A lone histidine lay on a strand in the binding site of BamE, an outer membrane protein assembly factor from Pseudomonadota. The surrounding sheet mixed polar and aliphatic side chains and was bordered by a short helix and a glycine-rich loop.

Target sequence: MQPGLTTIQEASTKLGKPESISAAPDGGTLLQWMYSRGSLAGGSGAHIAVLFDKNGKMVKVVQRTQL

Starting 80-residue minibinder: SAAEIQAAGFRKAFREIQKIVNQVLIEPRVTRAVVDEAIRRVNRIAEDFMRRYSSKLLRRKARKLQKQMVRQLREKLASQ

Folding the sequences together gives this model.
Amino acid sequence: MQPGLTTIQEASTKLGKPESISAAPDGGTLLQWMYSRGSLAGGSGAHIAVLFDKNGKMVKVVQRTQL
Amino acid sequence: SAAEIQAAGFRKAFREIQKIVNQVLIEPRVTRAVVDEAIRRVNRIAEDFMRRYSSKLLRRKARKLQKQMVRQLREKLASQ
């Protein structure tokens, strides 16, 4: 994932369908993905949140959390 | 199964906490009042999960998530 280079479409193609899409400041969009390997009770998971600007270009990774 | 029910509960708590935290993190500026409220909500969700479910692994994950998210919220305020 590269700030200023990656688009929403490219991110969705690479990471799959986002778990959540929501509005962000200045016409931006926040996309969130959540993954799990096995059940969360005994497995692992990951969450990534990425902010895109009004032109659909990546601004930054807002958060990356490992479970 | 009990494991699947607890995992589903954790995923829901995780999603709710991330929604609260990310909404704060994407704002250009935040007040202490906004951050304190977000921290209270994160704490409530994590603690309610840990009271409701017995899985030691998932309770440990919930506590870890809680601490990480509270830290990120405090860092957001401190960085502006």

All structures and binding effects described here were predicted by computation, and none was measured. The binder laid its first helix across the sheet, with its third helix alongside. Each variant was made from the incumbent, the best design so far, and its mutations were kept only if it ranked higher.

### Q72→F

Q72, on the binder's third helix, rested against target Q63. Variant Q72→F gave a predicted loss in affinity. The ring still touched Q63, but binder N22 lost its hydrogen bond to that residue and binder L25 left target V62, suggesting that the bulk disturbed its neighbours.

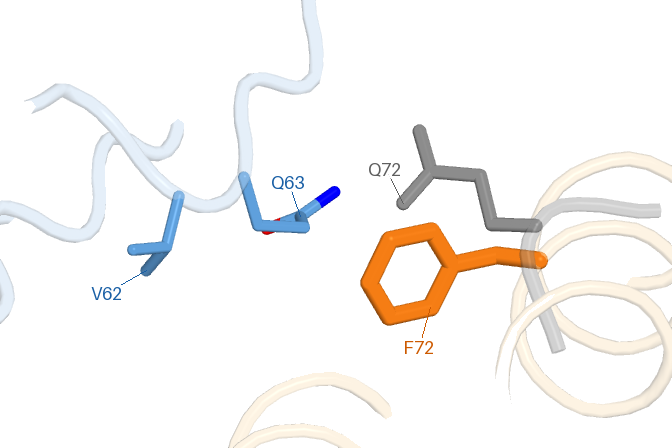
Q72→F beside target V62 and Q63, with the old side chain gray, the new one orange and target residues blue. Each close-up shows one of several predicted models, with close polar atoms joined by dashes; the description keeps to bonds found in a majority of the models.

### L65→A

L65, also on the third helix, only grazed target T65. L65→A was modelled as binding-neutral. Alanine made no lasting contact, so the leucine had probably contributed little in this design.

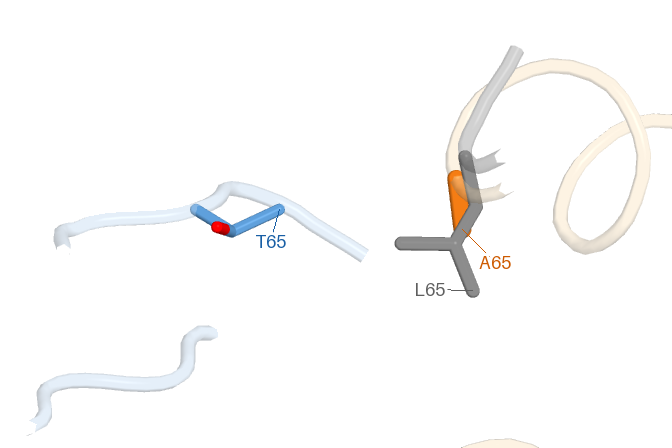
L65→A beside target T65.

### A7→T/L25→F

These first-helix mutations replaced A7, which touched target L40, and L25, which touched target V62. Predicted binding was far weaker than the incumbent's. The binder could not be placed reliably; either larger side chain may have crowded the interface.

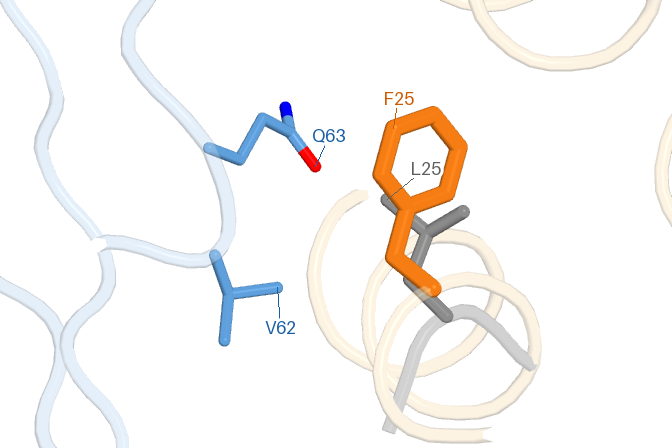
L25→F near target V62 and Q63.

### R11→W/Q18→S

On the first helix, R11 formed a salt bridge with target E19 and touched M34 and L40, while Q18 lay against target H47 and hydrogen-bonded to Q63. The variant showed essentially no change in computed affinity. Tryptophan spread over target M34, Y35, S36 and G45, and serine retained only the H47 contact. New packing may have offset the lost polar interactions.

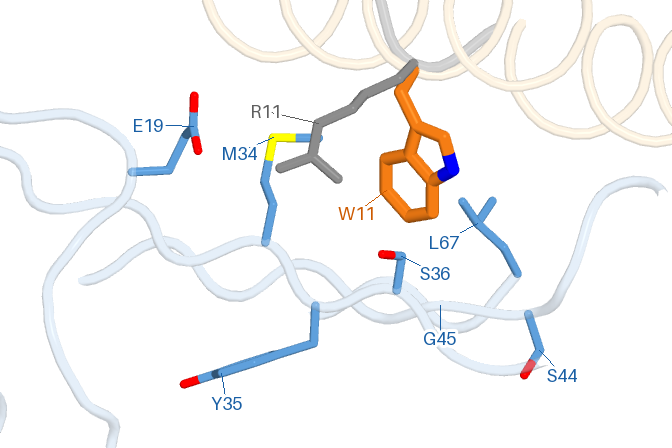
R11→W among target E19, M34, Y35, S36 and G45.

### F14→P/K61→S

First-helix F14 nestled among target M34, H47, T65 and L67, and third-helix K61 hydrogen-bonded to the target backbone at G43 and L67. F14→P/K61→S was a large predicted loss for binding. No trustworthy complex emerged. Proline probably disrupted the helix, and serine may have been too short to replace lysine.

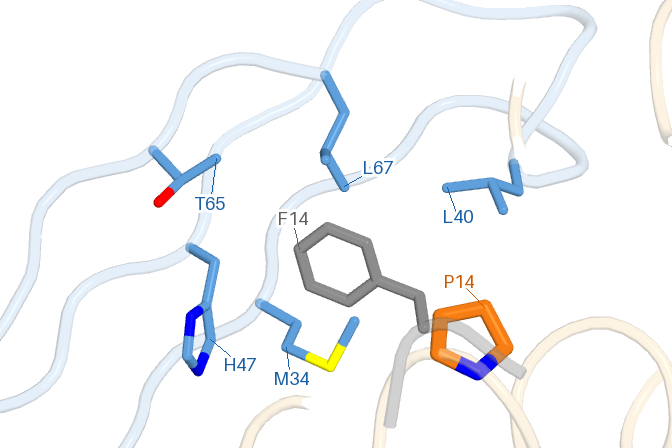
F14→P near target M34, H47, T65 and L67.

### Q72→A

Q72→A shortened the side chain resting on target Q63. Modelled binding was on par with the incumbent's. The contact disappeared, suggesting that this position tolerated an empty space better than an aromatic ring.

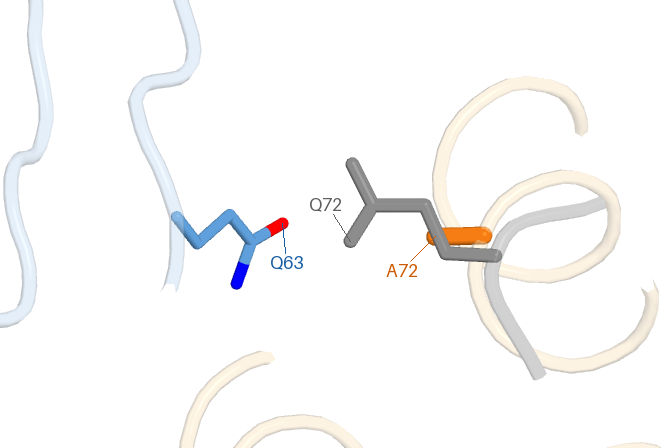
Q72→A beside target Q63.

### R11→A/L58→K/K61→I

This variant replaced R11, the partner of target E19, along with third-helix L58, which touched target A41, and the backbone-binding K61. It gave a predicted loss in affinity. The new lysine still met target A41 and isoleucine met L67, but the salt bridge from position 11 and the backbone hydrogen bonds were gone. Either absence could have been responsible.

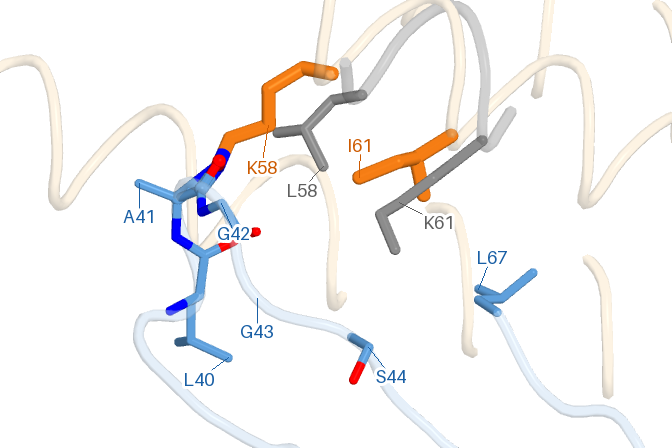
K61→I and L58→K near target A41, G43 and L67.

### A3→E

A3, near the start of the first helix, brushed target A41. A3→E was computed to be binding-neutral. Glutamate made fuller contact with A41, apparently too peripheral to matter.

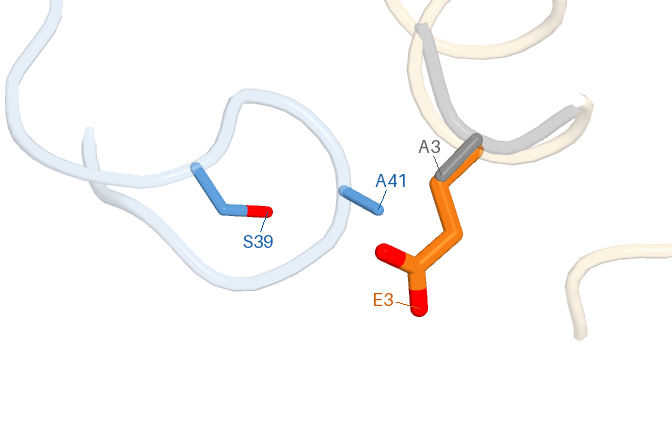
A3→E near target S39 and A41.

### Q66→A

Q66, on the third helix, had no persistent target partner. Predicted binding of Q66→A roughly matched the incumbent's. Alanine likewise made no contact, as expected for a position outside the interface.

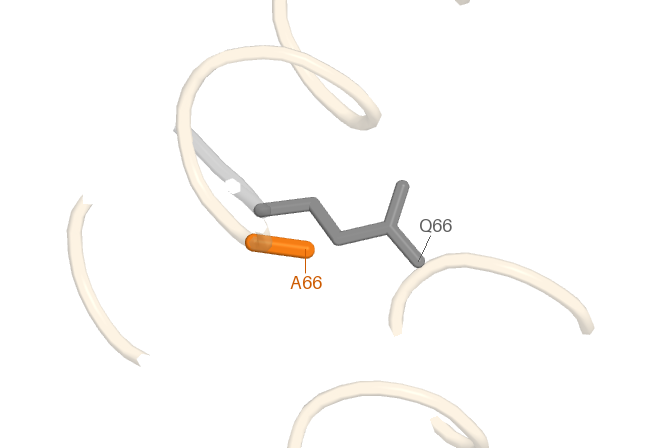
Q66→A, with no target residue close enough to draw.

### R11→F

R11→F exchanged the arginine contacting target E19, M34 and L40 for an aromatic ring. The variant gained predicted affinity and became the incumbent. Phenylalanine settled against target S36, G43 and S44, and binder N22 gained a hydrogen bond to target H47. A flat ring plausibly suited these small residues, which leave the backbone accessible, well enough to outweigh the salt bridge.

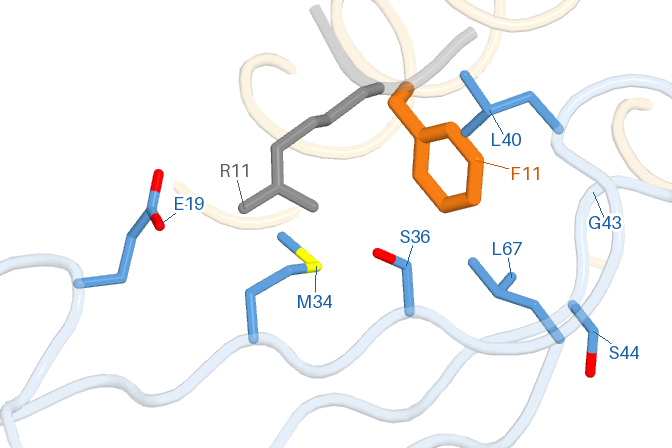
R11→F among target E19, S36, G43 and S44.

### L58→A

In the new incumbent, L58 leaned on target G42. L58→A was a modelled loss for binding. Alanine did not reach the target, and binder F11 lost target G43. Although other contacts formed nearby, the leucine may have helped hold the target loop against the ring.

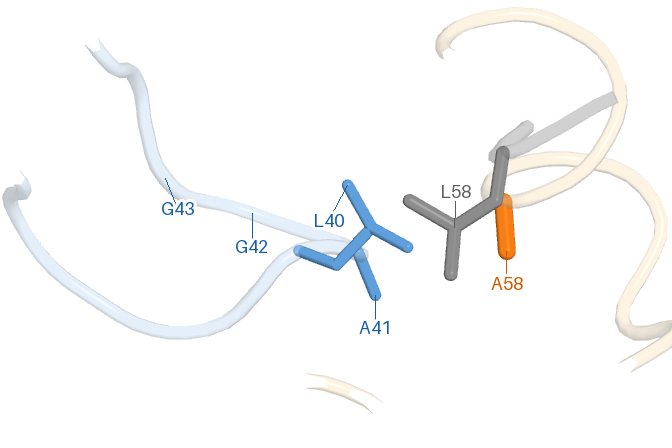
L58→A near target L40, A41, G42 and G43.

### K12→R/F14→A/L25→P

Along the first helix, K12 had no stable partner, F14 touched target M34, H47, T65 and L67, and L25 touched target V62. Binding of the triple variant was predicted to be far weaker than the incumbent's. Its placement was too uncertain to assign contacts. A helix-distorting proline was a plausible cause, though the mutations were not separated.

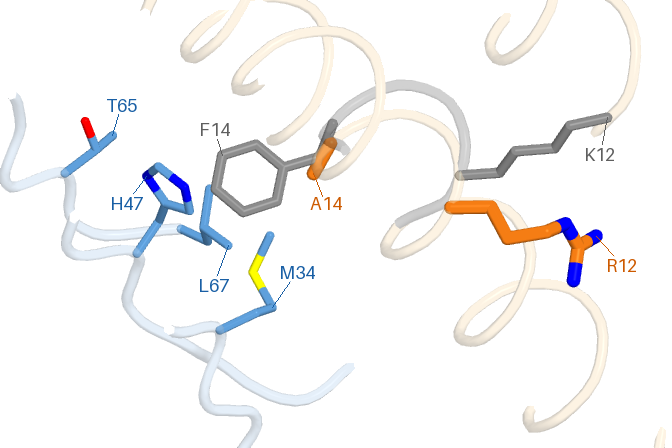
F14→A and K12→R, with target M34, H47, T65 and L67.

### Q23→E/L65→E

First-helix Q23 skimmed target S22, A23 and L30, while L65 grazed target T65 and L67. The variant lost computed affinity. E23 hydrogen-bonded to target S22 and E65 met target L67, but binder F11 lost target G43 and binder N22 lost its bond to target H47. Placing carboxylates near leucines may have cost more in desolvation than the new contacts returned.

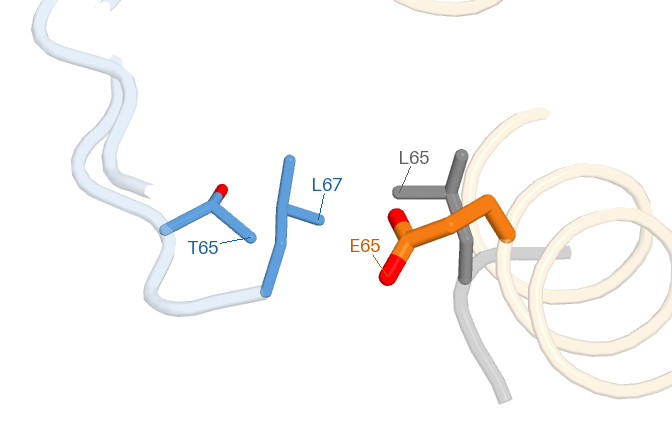
L65→E beside target T65 and L67.

### Q18→L/Q23→H

Q18 lay against target H47 and hydrogen-bonded to Q63, while Q23 lightly touched target S22, A23 and L30. Q18→L/Q23→H was a large predicted gain for binding, and both mutations were carried forward.

Leucine packed against target H47 and Q63, and histidine hydrogen-bonded to target S22 while covering L30. Binder N22 gained packing against target V62 and Q63, whereas binder F14 largely withdrew from the target. Both new side chains probably buried the sheet more effectively, but their separate shares were unknown.

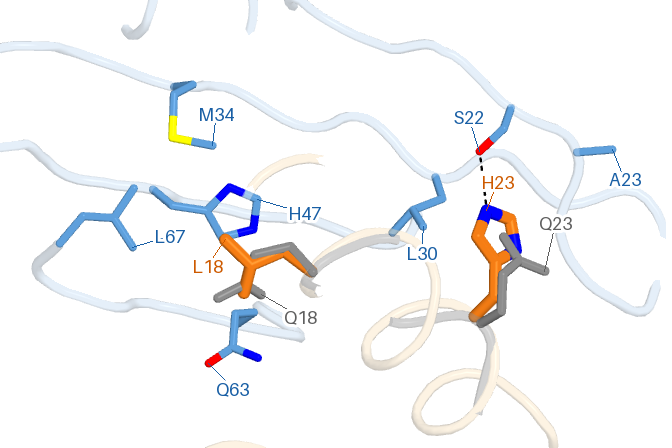
Q18→L and Q23→H with target S22, L30, H47 and Q63.

### R15→G/Q68→K

First-helix R15 formed a salt bridge with target E19 and touched M34; third-helix Q68 brushed target T65. The variant's modelled binding was comparable to the incumbent's. Glycine gave up the salt bridge, while lysine hydrogen-bonded to T65. The effects may have cancelled, or both may have been small.

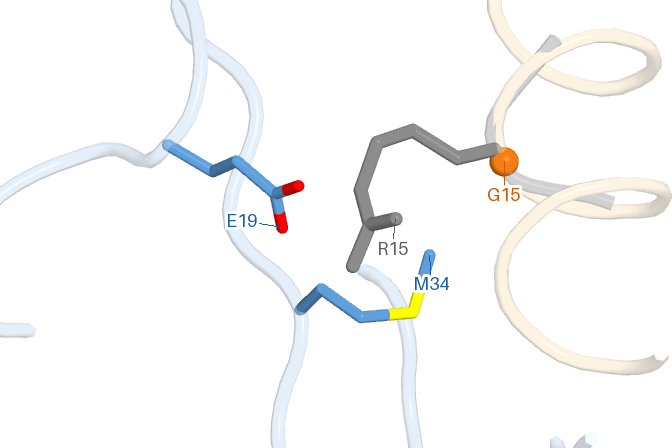
R15→G near target E19 and M34.

### K12→G/F14→A/K19→N

On the first helix, K12 remained free of the target, F14 now only grazed target L67, and K19 scarcely reached target Q32. The variant gave a predicted gain in affinity and became the incumbent. Asparagine hydrogen-bonded to Q32, alanine fitted against L67, and binder K61 gained packing against target G43 and L67. The new amide pairing and a closer fit may both have helped. Evidently the ring at position 14 was dispensable in this background.

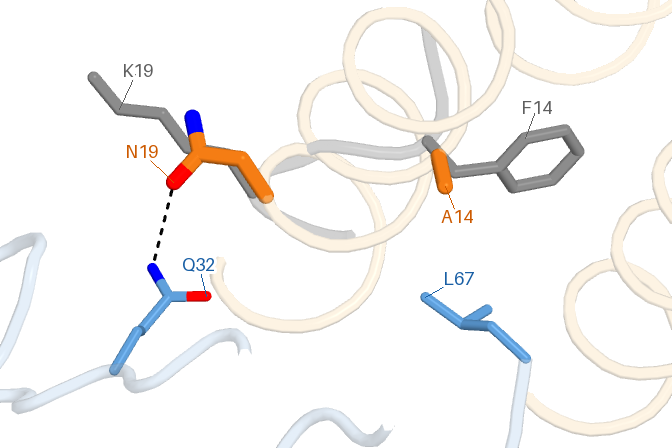
K19→N and F14→A with target Q32 and L67.

### F11→Y/L18→Q/E27→D

F11 contacted target S36, G43, S44 and L67, L18 contacted target H47 and Q63, and the binder's loop residue E27 brushed target P25. The combination was a computed loss for binding. Tyrosine exchanged G43 and S44 for target G45, glutamine hydrogen-bonded to target H47, Q63 and T65, and aspartate changed little. The added hydrogen bonds apparently failed to repay the burial of polar groups or the lost loop packing.

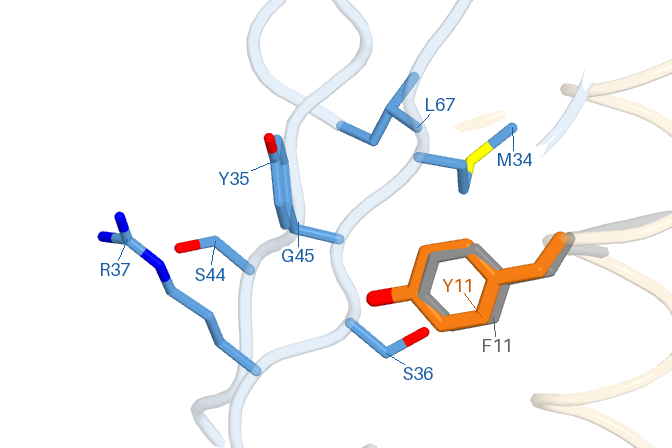
F11→Y near target S36, S44, G45 and L67.

### I26→W/Q72→Y

I26, at the end of the first helix, sat among target A24, P25, L30, L51 and V62, and Q72 hydrogen-bonded to target Q63. Predicted binding of this variant was far weaker than the incumbent's. No reliable arrangement was found. Tryptophan probably overfilled the hydrophobic patch, and tyrosine may have disturbed position 72 as phenylalanine seemed to.

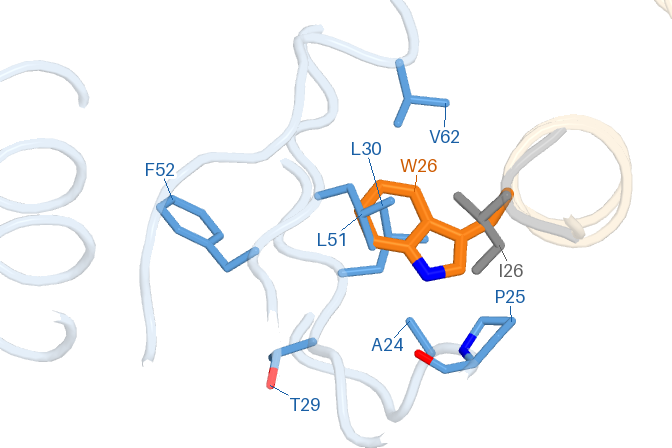
I26→W laid onto the earlier design's pose, with target A24, P25, L30, L51 and V62.

### Requirements of the site

The best design carried R11→F/K12→G/F14→A/Q18→L/K19→N/Q23→H. It was predicted to bind far better than the start, through a confidently modelled interface.

Final sequence: SAAEIQAAGFFGAAREILNIVNHVLIEPRVTRAVVDEAIRRVNRIAEDFMRRYSSKLLRRKARKLQKQMVRQLREKLASQ

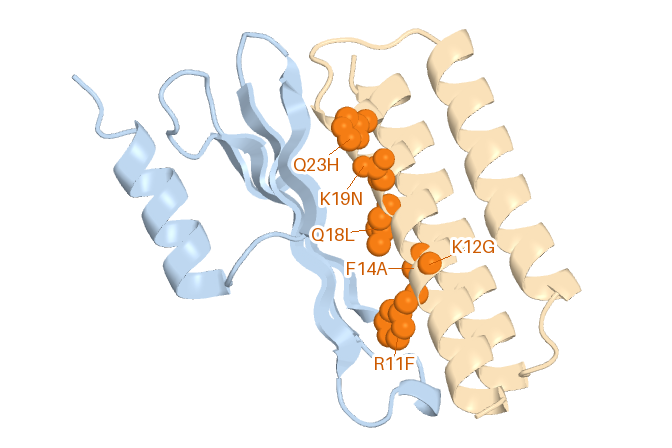
The final complex, with the target pale blue, the binder pale orange and side chains differing from the start as orange spheres.

The predictions favored a first helix combining hydrophobic packing with neutral hydrogen-bonding groups. Packing came from phenylalanine at binder position 11 against the target's G43–S44 loop, leucine at 18 against target H47 and Q63, and medium aliphatic residues at 25 and 26 around target V62. Asparagines at 19 and 22 together bonded to target Q32, H47 and Q63, and histidine at 23 to target S22. Alanine sufficed at 14 in this setting. On the third helix, the favored designs retained leucine at 58 and lysine at 61, the latter reaching the target backbone.

The predictions disfavored alanine at 58 and an aromatic ring at 72. On evidence from combined mutations only, they also disfavored first-helix prolines, aromatic bulk at 25 or 26, and paired glutamates at 23 and 65. Additional hydrogen bonds did not reliably improve predicted binding when packing elsewhere was lost.